# Reading a nanobody interface on a STAS domain-containing protein

The target, a STAS domain-containing protein from Streptosporangiaceae: MRATVRRRRITACADPQGFCIEGDLDRISLPALTLALASMSNSADIHVDLSGLVFIDVGGLRALVTAAARLEGDHSLILRSAPPQTRRLLDLTGWCSAPGLTLGG

The starting binder, a nanobody: QLQLVESGGGLVQAGGSLRLSCTASGSADVMGWFRQGPGKEREFVAVIRVSDGGTYYVDSVKGRFTISRDNAKNTLYLQMNSLKSEDTAVYYCAAVRVEDGGFQEYWGKGTRVTVSS

Folding the sequences together gives this model.
């Protein structure tokens, strides 16, 4: 049995600062997400396009919430195109109101 | 493609200090340290953003560990002071390079740190 190849893609953008996530955000991909979030400035909004997201667990969501809380001033981490599973997790965890986190369009 | 080589691990008594190094074969946009203790998941320790030197640490190491980088040598350091038995782990150097619109992650093989009581 060969190891399963998981398709995961994080694409960076400069204007506005942000990235797009495709595939799964889970325990296996969490270190990569942590590193990607660390590449973004805390002195500006961060835009995260979730339109290609297939799966996310609480660990993945916590990483986004933690990054939002680190932003300086009144800057926000803006989640765009969050799929129903992500919205359900935000409801269950109570993180839809987390400091610095914003659900966009 | 980007190679990361850690060094500096070893056996140290509680309260002691160690300095880990990680030499990268080229440039990176973010570098950091993760660790995996016995029977535990790999966890975040510290990162440094290369562009502006911004740092972030897990709460359990704040005030004890310092991440730094030598830009000229592409070398990442972790100064670990006031070590505790809970810090016993394999420490992994990690890096991200932003290439062709994507994030490429790279990992070292790790260096073992054992803190004896």
């Amino acid at each position: 049995m060969r190891a399963t190849v998981r398709r995961r893609r994080i694409t960076a953008c400069a204007d506005p600062q942000g990235f797009c996530i495709e595939g799964d955000l889970d325990r296996i991909s969490l270190p990569a997400l942590t590193l990607a979030l660390a590449s973004m400035s805390n002195s500006a909004d961060i835009h995260v396009d979730l339109s290609g997201l297939v799966f996310i667990d609480v660990g993945g969501l916590r990483a986004l919430v933690t990054a939002a809380a680190r932003l300086e001033g009144d800057h926000s981490l803006i989640l765009r195109s969050a799929p129903p599973q992500t919205r359900r997790l935000l409801d269950l965890t109570g993180w839809c109101s987390a400091p610095g986190l914003t659900l966009g369009g | 493609q980007l190679q990361l080589v850690e060094s500096g691990g070893g056996l140290v008594q509680a309260g002691g200090s160690l300095r880990l190094s990680c030499t990268a074969s080229g440039s990176a946009d973010v570098m950091g340290w993760f660790r995996q203790g016995p029977g535990k998941e790999r966890e975040f320790v510290a990162v440094i953003r290369v562009s502006d030197g911004g740092t972030y640490y897990v709460d359990s190491v704040k005030g004890r560990f310092t991440i730094s980088r030598d830009n000229a040598k592409n070398t990442l350091y972790l100064q670990m002071n006031s070590l505790k038995s809970e810090d016993t782990a394999v420490y992994y150097c990690a890096a991200v390079r932003v290439e062709d619109g994507g994030f490429q992650e790279y990992w070292g093989k790790g260096t073992r740190v054992t803190v004896s009581s």

The site centres on a target helix carrying P31, T34, L35, A36, A38 and S39. Beside it lie a strand that includes I10 and A12, and loops bearing R27 and M40. Numbering is sequential along each chain and follows no antibody scheme.

Every structure here, like every gain, loss or tie, is computed rather than measured. Each trial makes a substitution in the baseline, the best design so far, and is judged against it.

## The edge of the target strand

Trial 1 makes F103R. The binder's F103 rests against target I10, A12, F19 and A36, and forms a backbone-to-backbone hydrogen bond with I10. With F103R, the design is predicted to rank below the baseline as a binder. The model cannot place this variant reliably, but a charged side chain probably suits this nonpolar patch poorly. F103 stays.

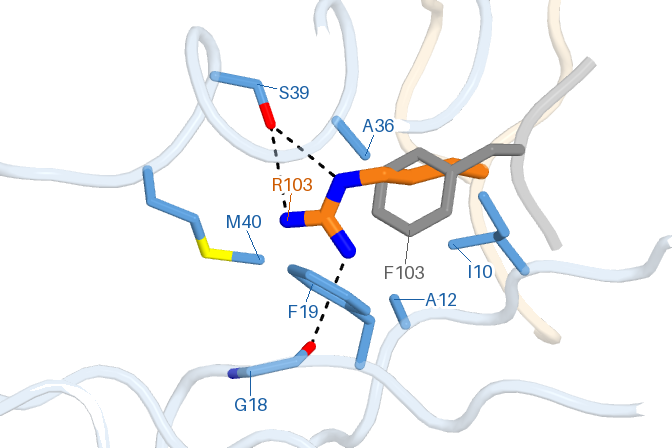
F103R near target I10, A12, F19 and A36, with the old side chain gray, the new one orange and target residues blue. The close-ups each come from a single predicted structure, whose polar contacts are dashed; the description keeps to bonds found in a majority of the models.

Trial 2 makes G102V, at a glycine that only grazes target I10 and T11. Upon this substitution, the complex is predicted to form more readily, and V102 joins the baseline. The valine brushes the same residues and also target R9. Such light contacts explain little, though valine may favor an extended backbone beside the strand.

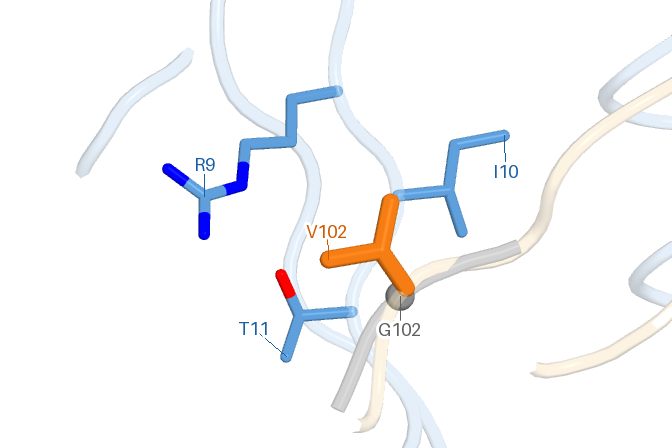
G102V beside target R9, I10 and T11.

## The end of the helix and the adjoining loop

Trial 3 makes V30Y, replacing a valine that sits against target A38 and S39. Predicted binding goes down sharply, and the baseline stands. No dependable model of the complex emerges; tyrosine may be too large to fit so close to the helix.

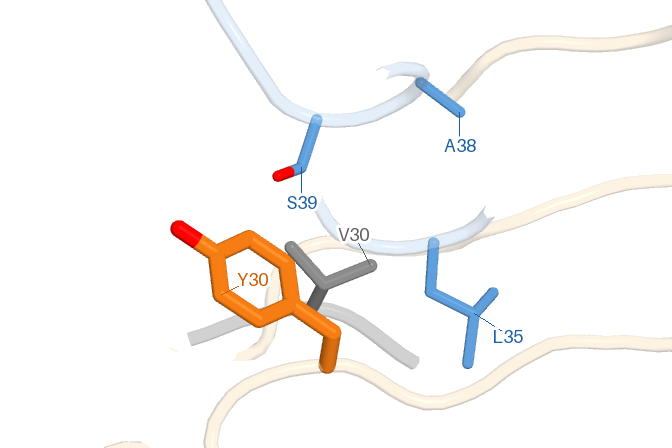
V30Y with target L35, A38 and S39.

Trial 4 tests V30F at the same contact with target A38 and S39. According to the prediction, it makes the binder far worse at holding the target, so valine remains. The placement is again uncertain. Since phenylalanine lacks tyrosine's hydroxyl, their shared bulk is the likelier problem.

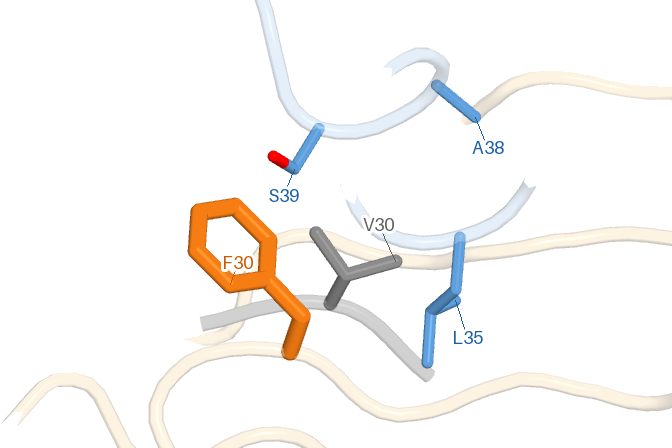
V30F with target L35, A38 and S39.

Trial 5 makes R49S. The binder's R49 hydrogen-bonds to the backbone of target A38 and M40 and lies against S39 and M40. Should R49S be adopted, the target is expected to be held more weakly, so arginine stays. Serine keeps the bond to A38 but loses the rest, probably for lack of reach. Elsewhere, binder F34 loses contact with target T34, and binder Y56 loses its hydrogen bond and packing with target N42.

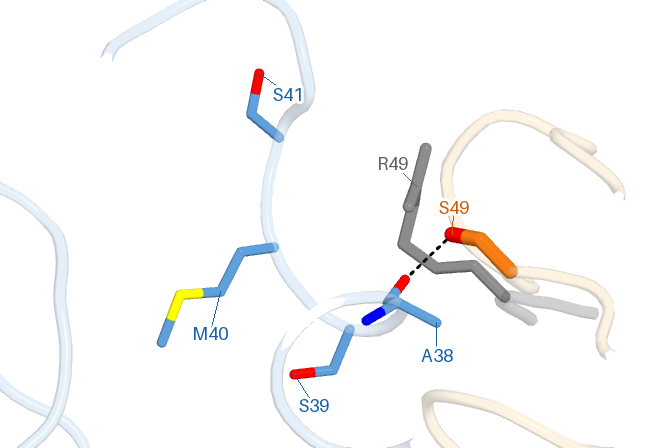
R49S beside target A38, S39, M40 and S41.

Trial 6 makes R49E, reversing the charge of the side chain that bonds to target A38 and M40. Computed engagement of the target wanes steeply, and the variant is set aside. Its contacts cannot be assigned with confidence. Backbone carbonyls at a helix end generally welcome positive hydrogen-bond donors, so they may repel glutamate.

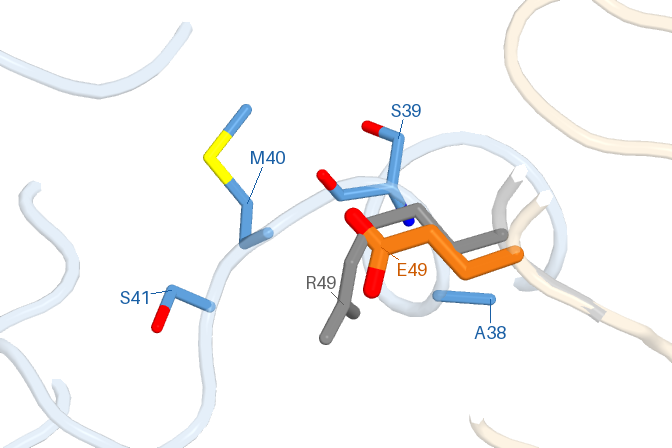
R49E beside target A38, S39, M40 and S41.

Trial 7 puts a neutral amide at those same backbone contacts with R49Q. With this substitution, the binder is predicted to rank below the baseline, which keeps R49. Glutamine only skims target A38, S39 and M40, and binder Y56 again loses its hold on target N42. Arginine's length and positive charge seem to offer something that polarity alone does not.

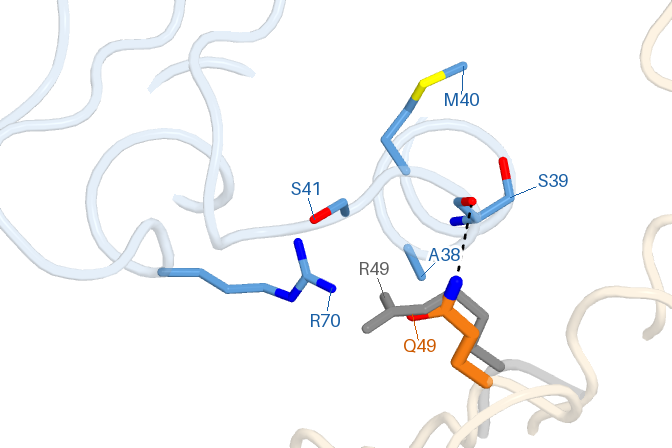
R49Q with target A38, S39, M40, S41 and R70.

Trial 8 makes V30S, returning to the valine against target A38 and S39. Upon this substitution, the modelled complex forms more readily, and S30 enters the baseline. Serine preserves both contacts and adds a hydrogen bond to the backbone of target L35. Binder R49 gains packing against target A38, while binder Y56 loses packing against target N42. Serine probably succeeds by bringing a hydroxyl into a space too tight for rings.

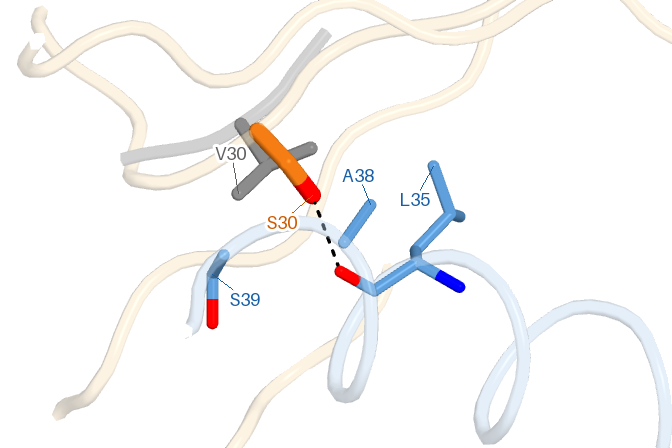
V30S with target L35, A38 and S39.

## The helix face and its flank

Trial 9 makes V96L, lengthening a side chain that leans on target L35. Predicted binding stays about level, so the baseline keeps V96. Leucine reaches target A36 as well as L35. Either nonpolar residue appears adequate, which shows that an added contact need not improve a design.

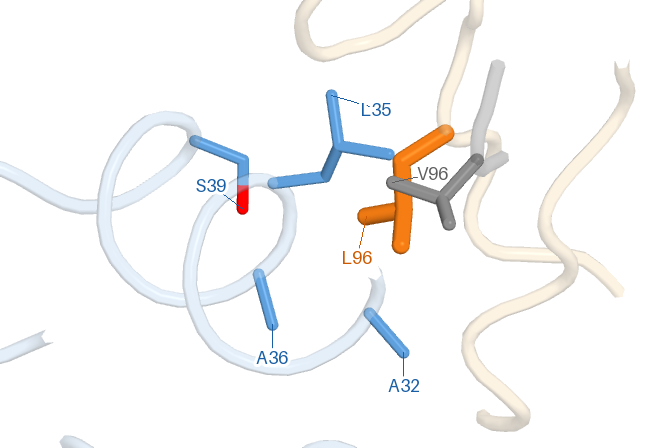
V96L facing target A32, L35, A36 and S39.

Trial 10 makes Y56Q, where the binder's tyrosine lies against target R70. According to the prediction, the binder is about as good at holding the target as before, and Y56 is retained. Glutamine makes only glancing contact with target R70 and E72, while binder F44 now meets R70. That new contact may offset the loss of the ring.

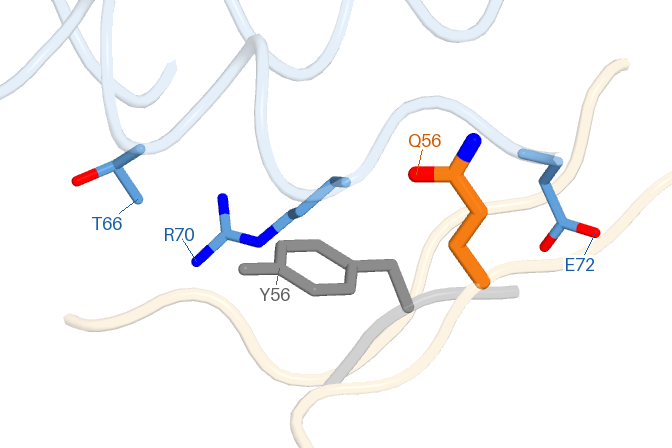
Y56Q near target T66, R70 and E72.

Trial 11 makes S30K. The serine bonds to the backbone of target L35 and nestles against A38 and S39. Should S30K be adopted, the predicted hold on the target is far weaker, so S30 stays. No reliable bound arrangement is found. Lysine's length fits the crowding inferred for the aromatic residues, though its charge could also contribute.

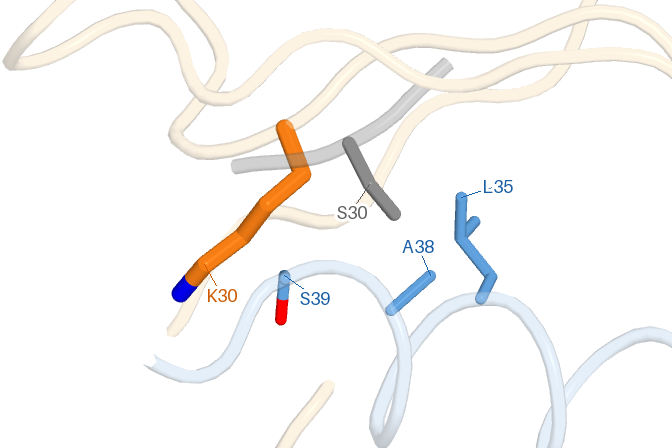
S30K with target L35, A38 and S39.

## From the strand to the start of the helix

Trial 12 makes G101Y, at a glycine whose backbone hydrogen-bonds to that of target A12. Modelled engagement of the target persists essentially unchanged, and G101 remains. Tyrosine makes the same bond, and binder Y56 picks up contact with target A38. An interaction made through the backbone plausibly leaves the side chain free to vary.

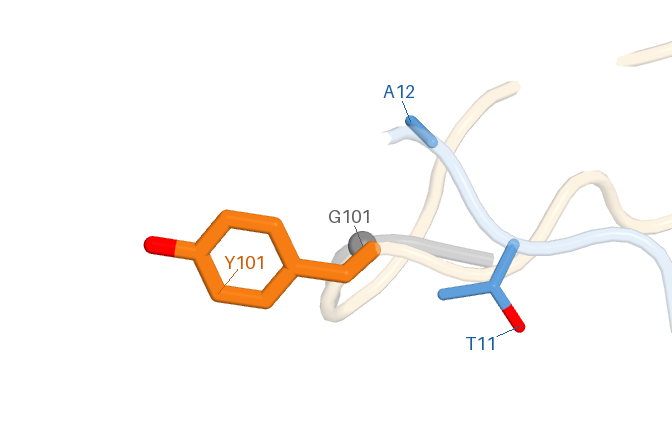
G101Y beside target T11 and A12.

Trial 13 makes E105L. The glutamate forms a salt bridge with target R8 in the starting model, but in the current baseline it only brushes R8, P31 and A32. With E105L, the binder is predicted to rank above the baseline, and the substitution is carried forward. Leucine settles against target A32, while binder V47 gains contact with target L35 and binder Y56 with target A38. A nonpolar side chain probably suits the alanine surface better than a loosely paired charge does.

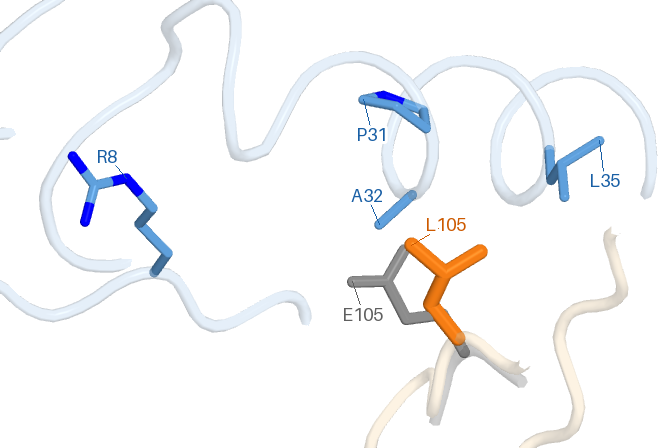
E105L among target R8, P31, A32 and L35.

## Around target A36 to N42

Trial 14 makes Y56F. In this baseline the tyrosine contacts target A38 and R70 and hydrogen-bonds to N42. Upon Y56F, the complex is predicted to form about as readily, so Y56 stays. Phenylalanine keeps the packing without the hydrogen bond, suggesting that the hydroxyl contributes little overall.

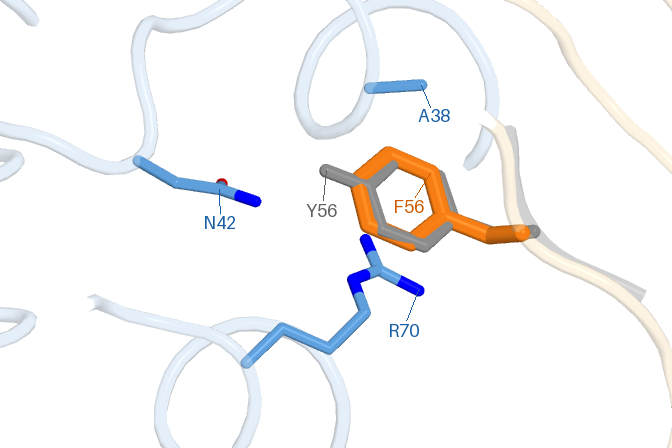
Y56F with target A38, N42 and R70.

Trial 15 makes D29L, at an aspartate in slight contact with target S39. Computed binding stays roughly where it is, and D29 is kept. Leucine touches S39 just as lightly, so this position is probably too peripheral for the change in chemistry to matter.

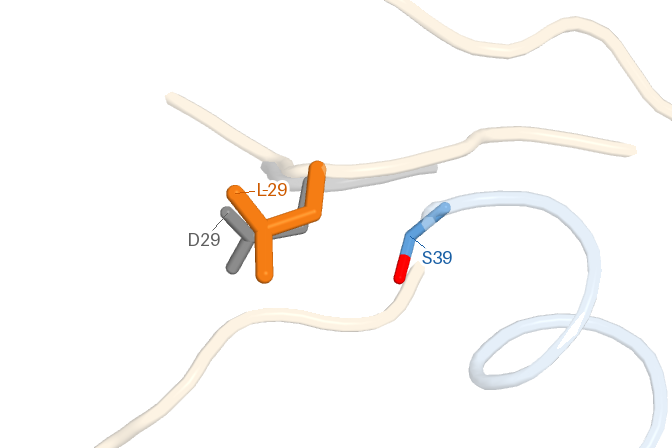
D29L near target S39.

Trial 16 makes F103K. The ring now lies among target I10, T11, A12, A36 and M40, with the backbone still bonded to I10. Predicted engagement of the target falls sharply, and F103 is retained. The variant has no trustworthy placement. As with arginine, the likely cost is trading a well-fitted ring for a charge in largely nonpolar surroundings.

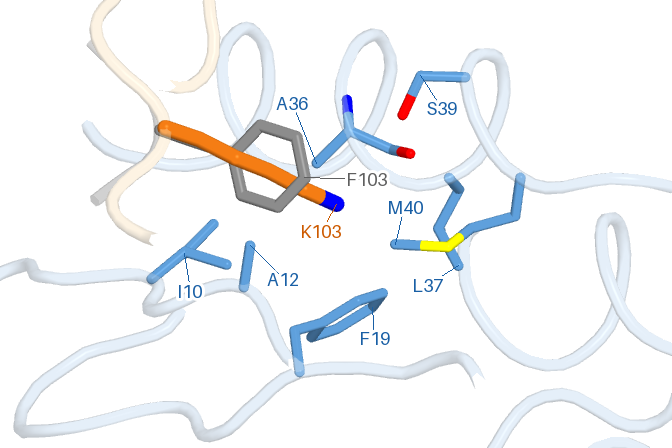
F103K, laid onto the baseline's pose, with target I10, A12, F19, A36 and M40.

## The interface as a whole

The best design of the series carries V30S+G102V+E105L and ranks far above the start in predicted binding, with a confidently modelled interface.

Its sequence: QLQLVESGGGLVQAGGSLRLSCTASGSADSMGWFRQGPGKEREFVAVIRVSDGGTYYVDSVKGRFTISRDNAKNTLYLQMNSLKSEDTAVYYCAAVRVEDGVFQLYWGKGTRVTVSS

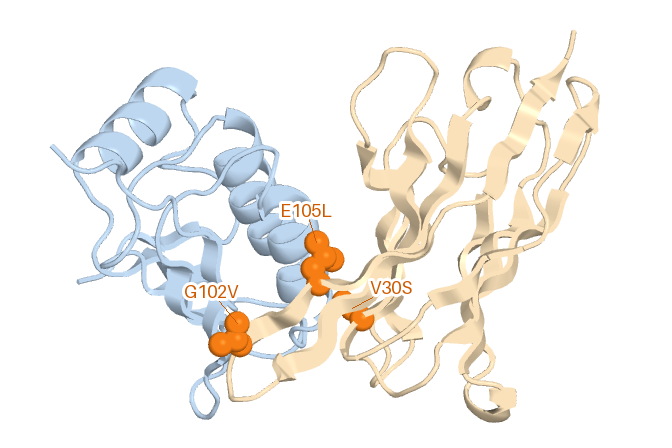
The final complex, with the target pale blue, the binder pale orange and the side chains of V30S+G102V+E105L as orange spheres.

The predictions favor a binder that covers the target helix with nonpolar side chains and hydrogen-bonds to the exposed backbone. Binder F34, F44, V47, V96 and W107 cover target P31, T34, L35 and A38, and binder E41 forms a salt bridge with target R27. Of these positions, only 96 is varied here.

Among the tested binder positions, 103, 49 and 30 appear to carry the interface. The predictions favor phenylalanine at 103, between strand and helix, and arginine at 49, to reach the backbone of target A38 and M40. Position 30 calls for a small residue, preferably serine. Valine is favored over glycine at 102 and leucine over glutamate at 105, while 29, 56, 96 and 101 tolerate the substitutions tried without clear gain. The changes to avoid, by these predictions, are a positive charge at 103, a large side chain at 30, and a shorter or especially an acidic residue at 49.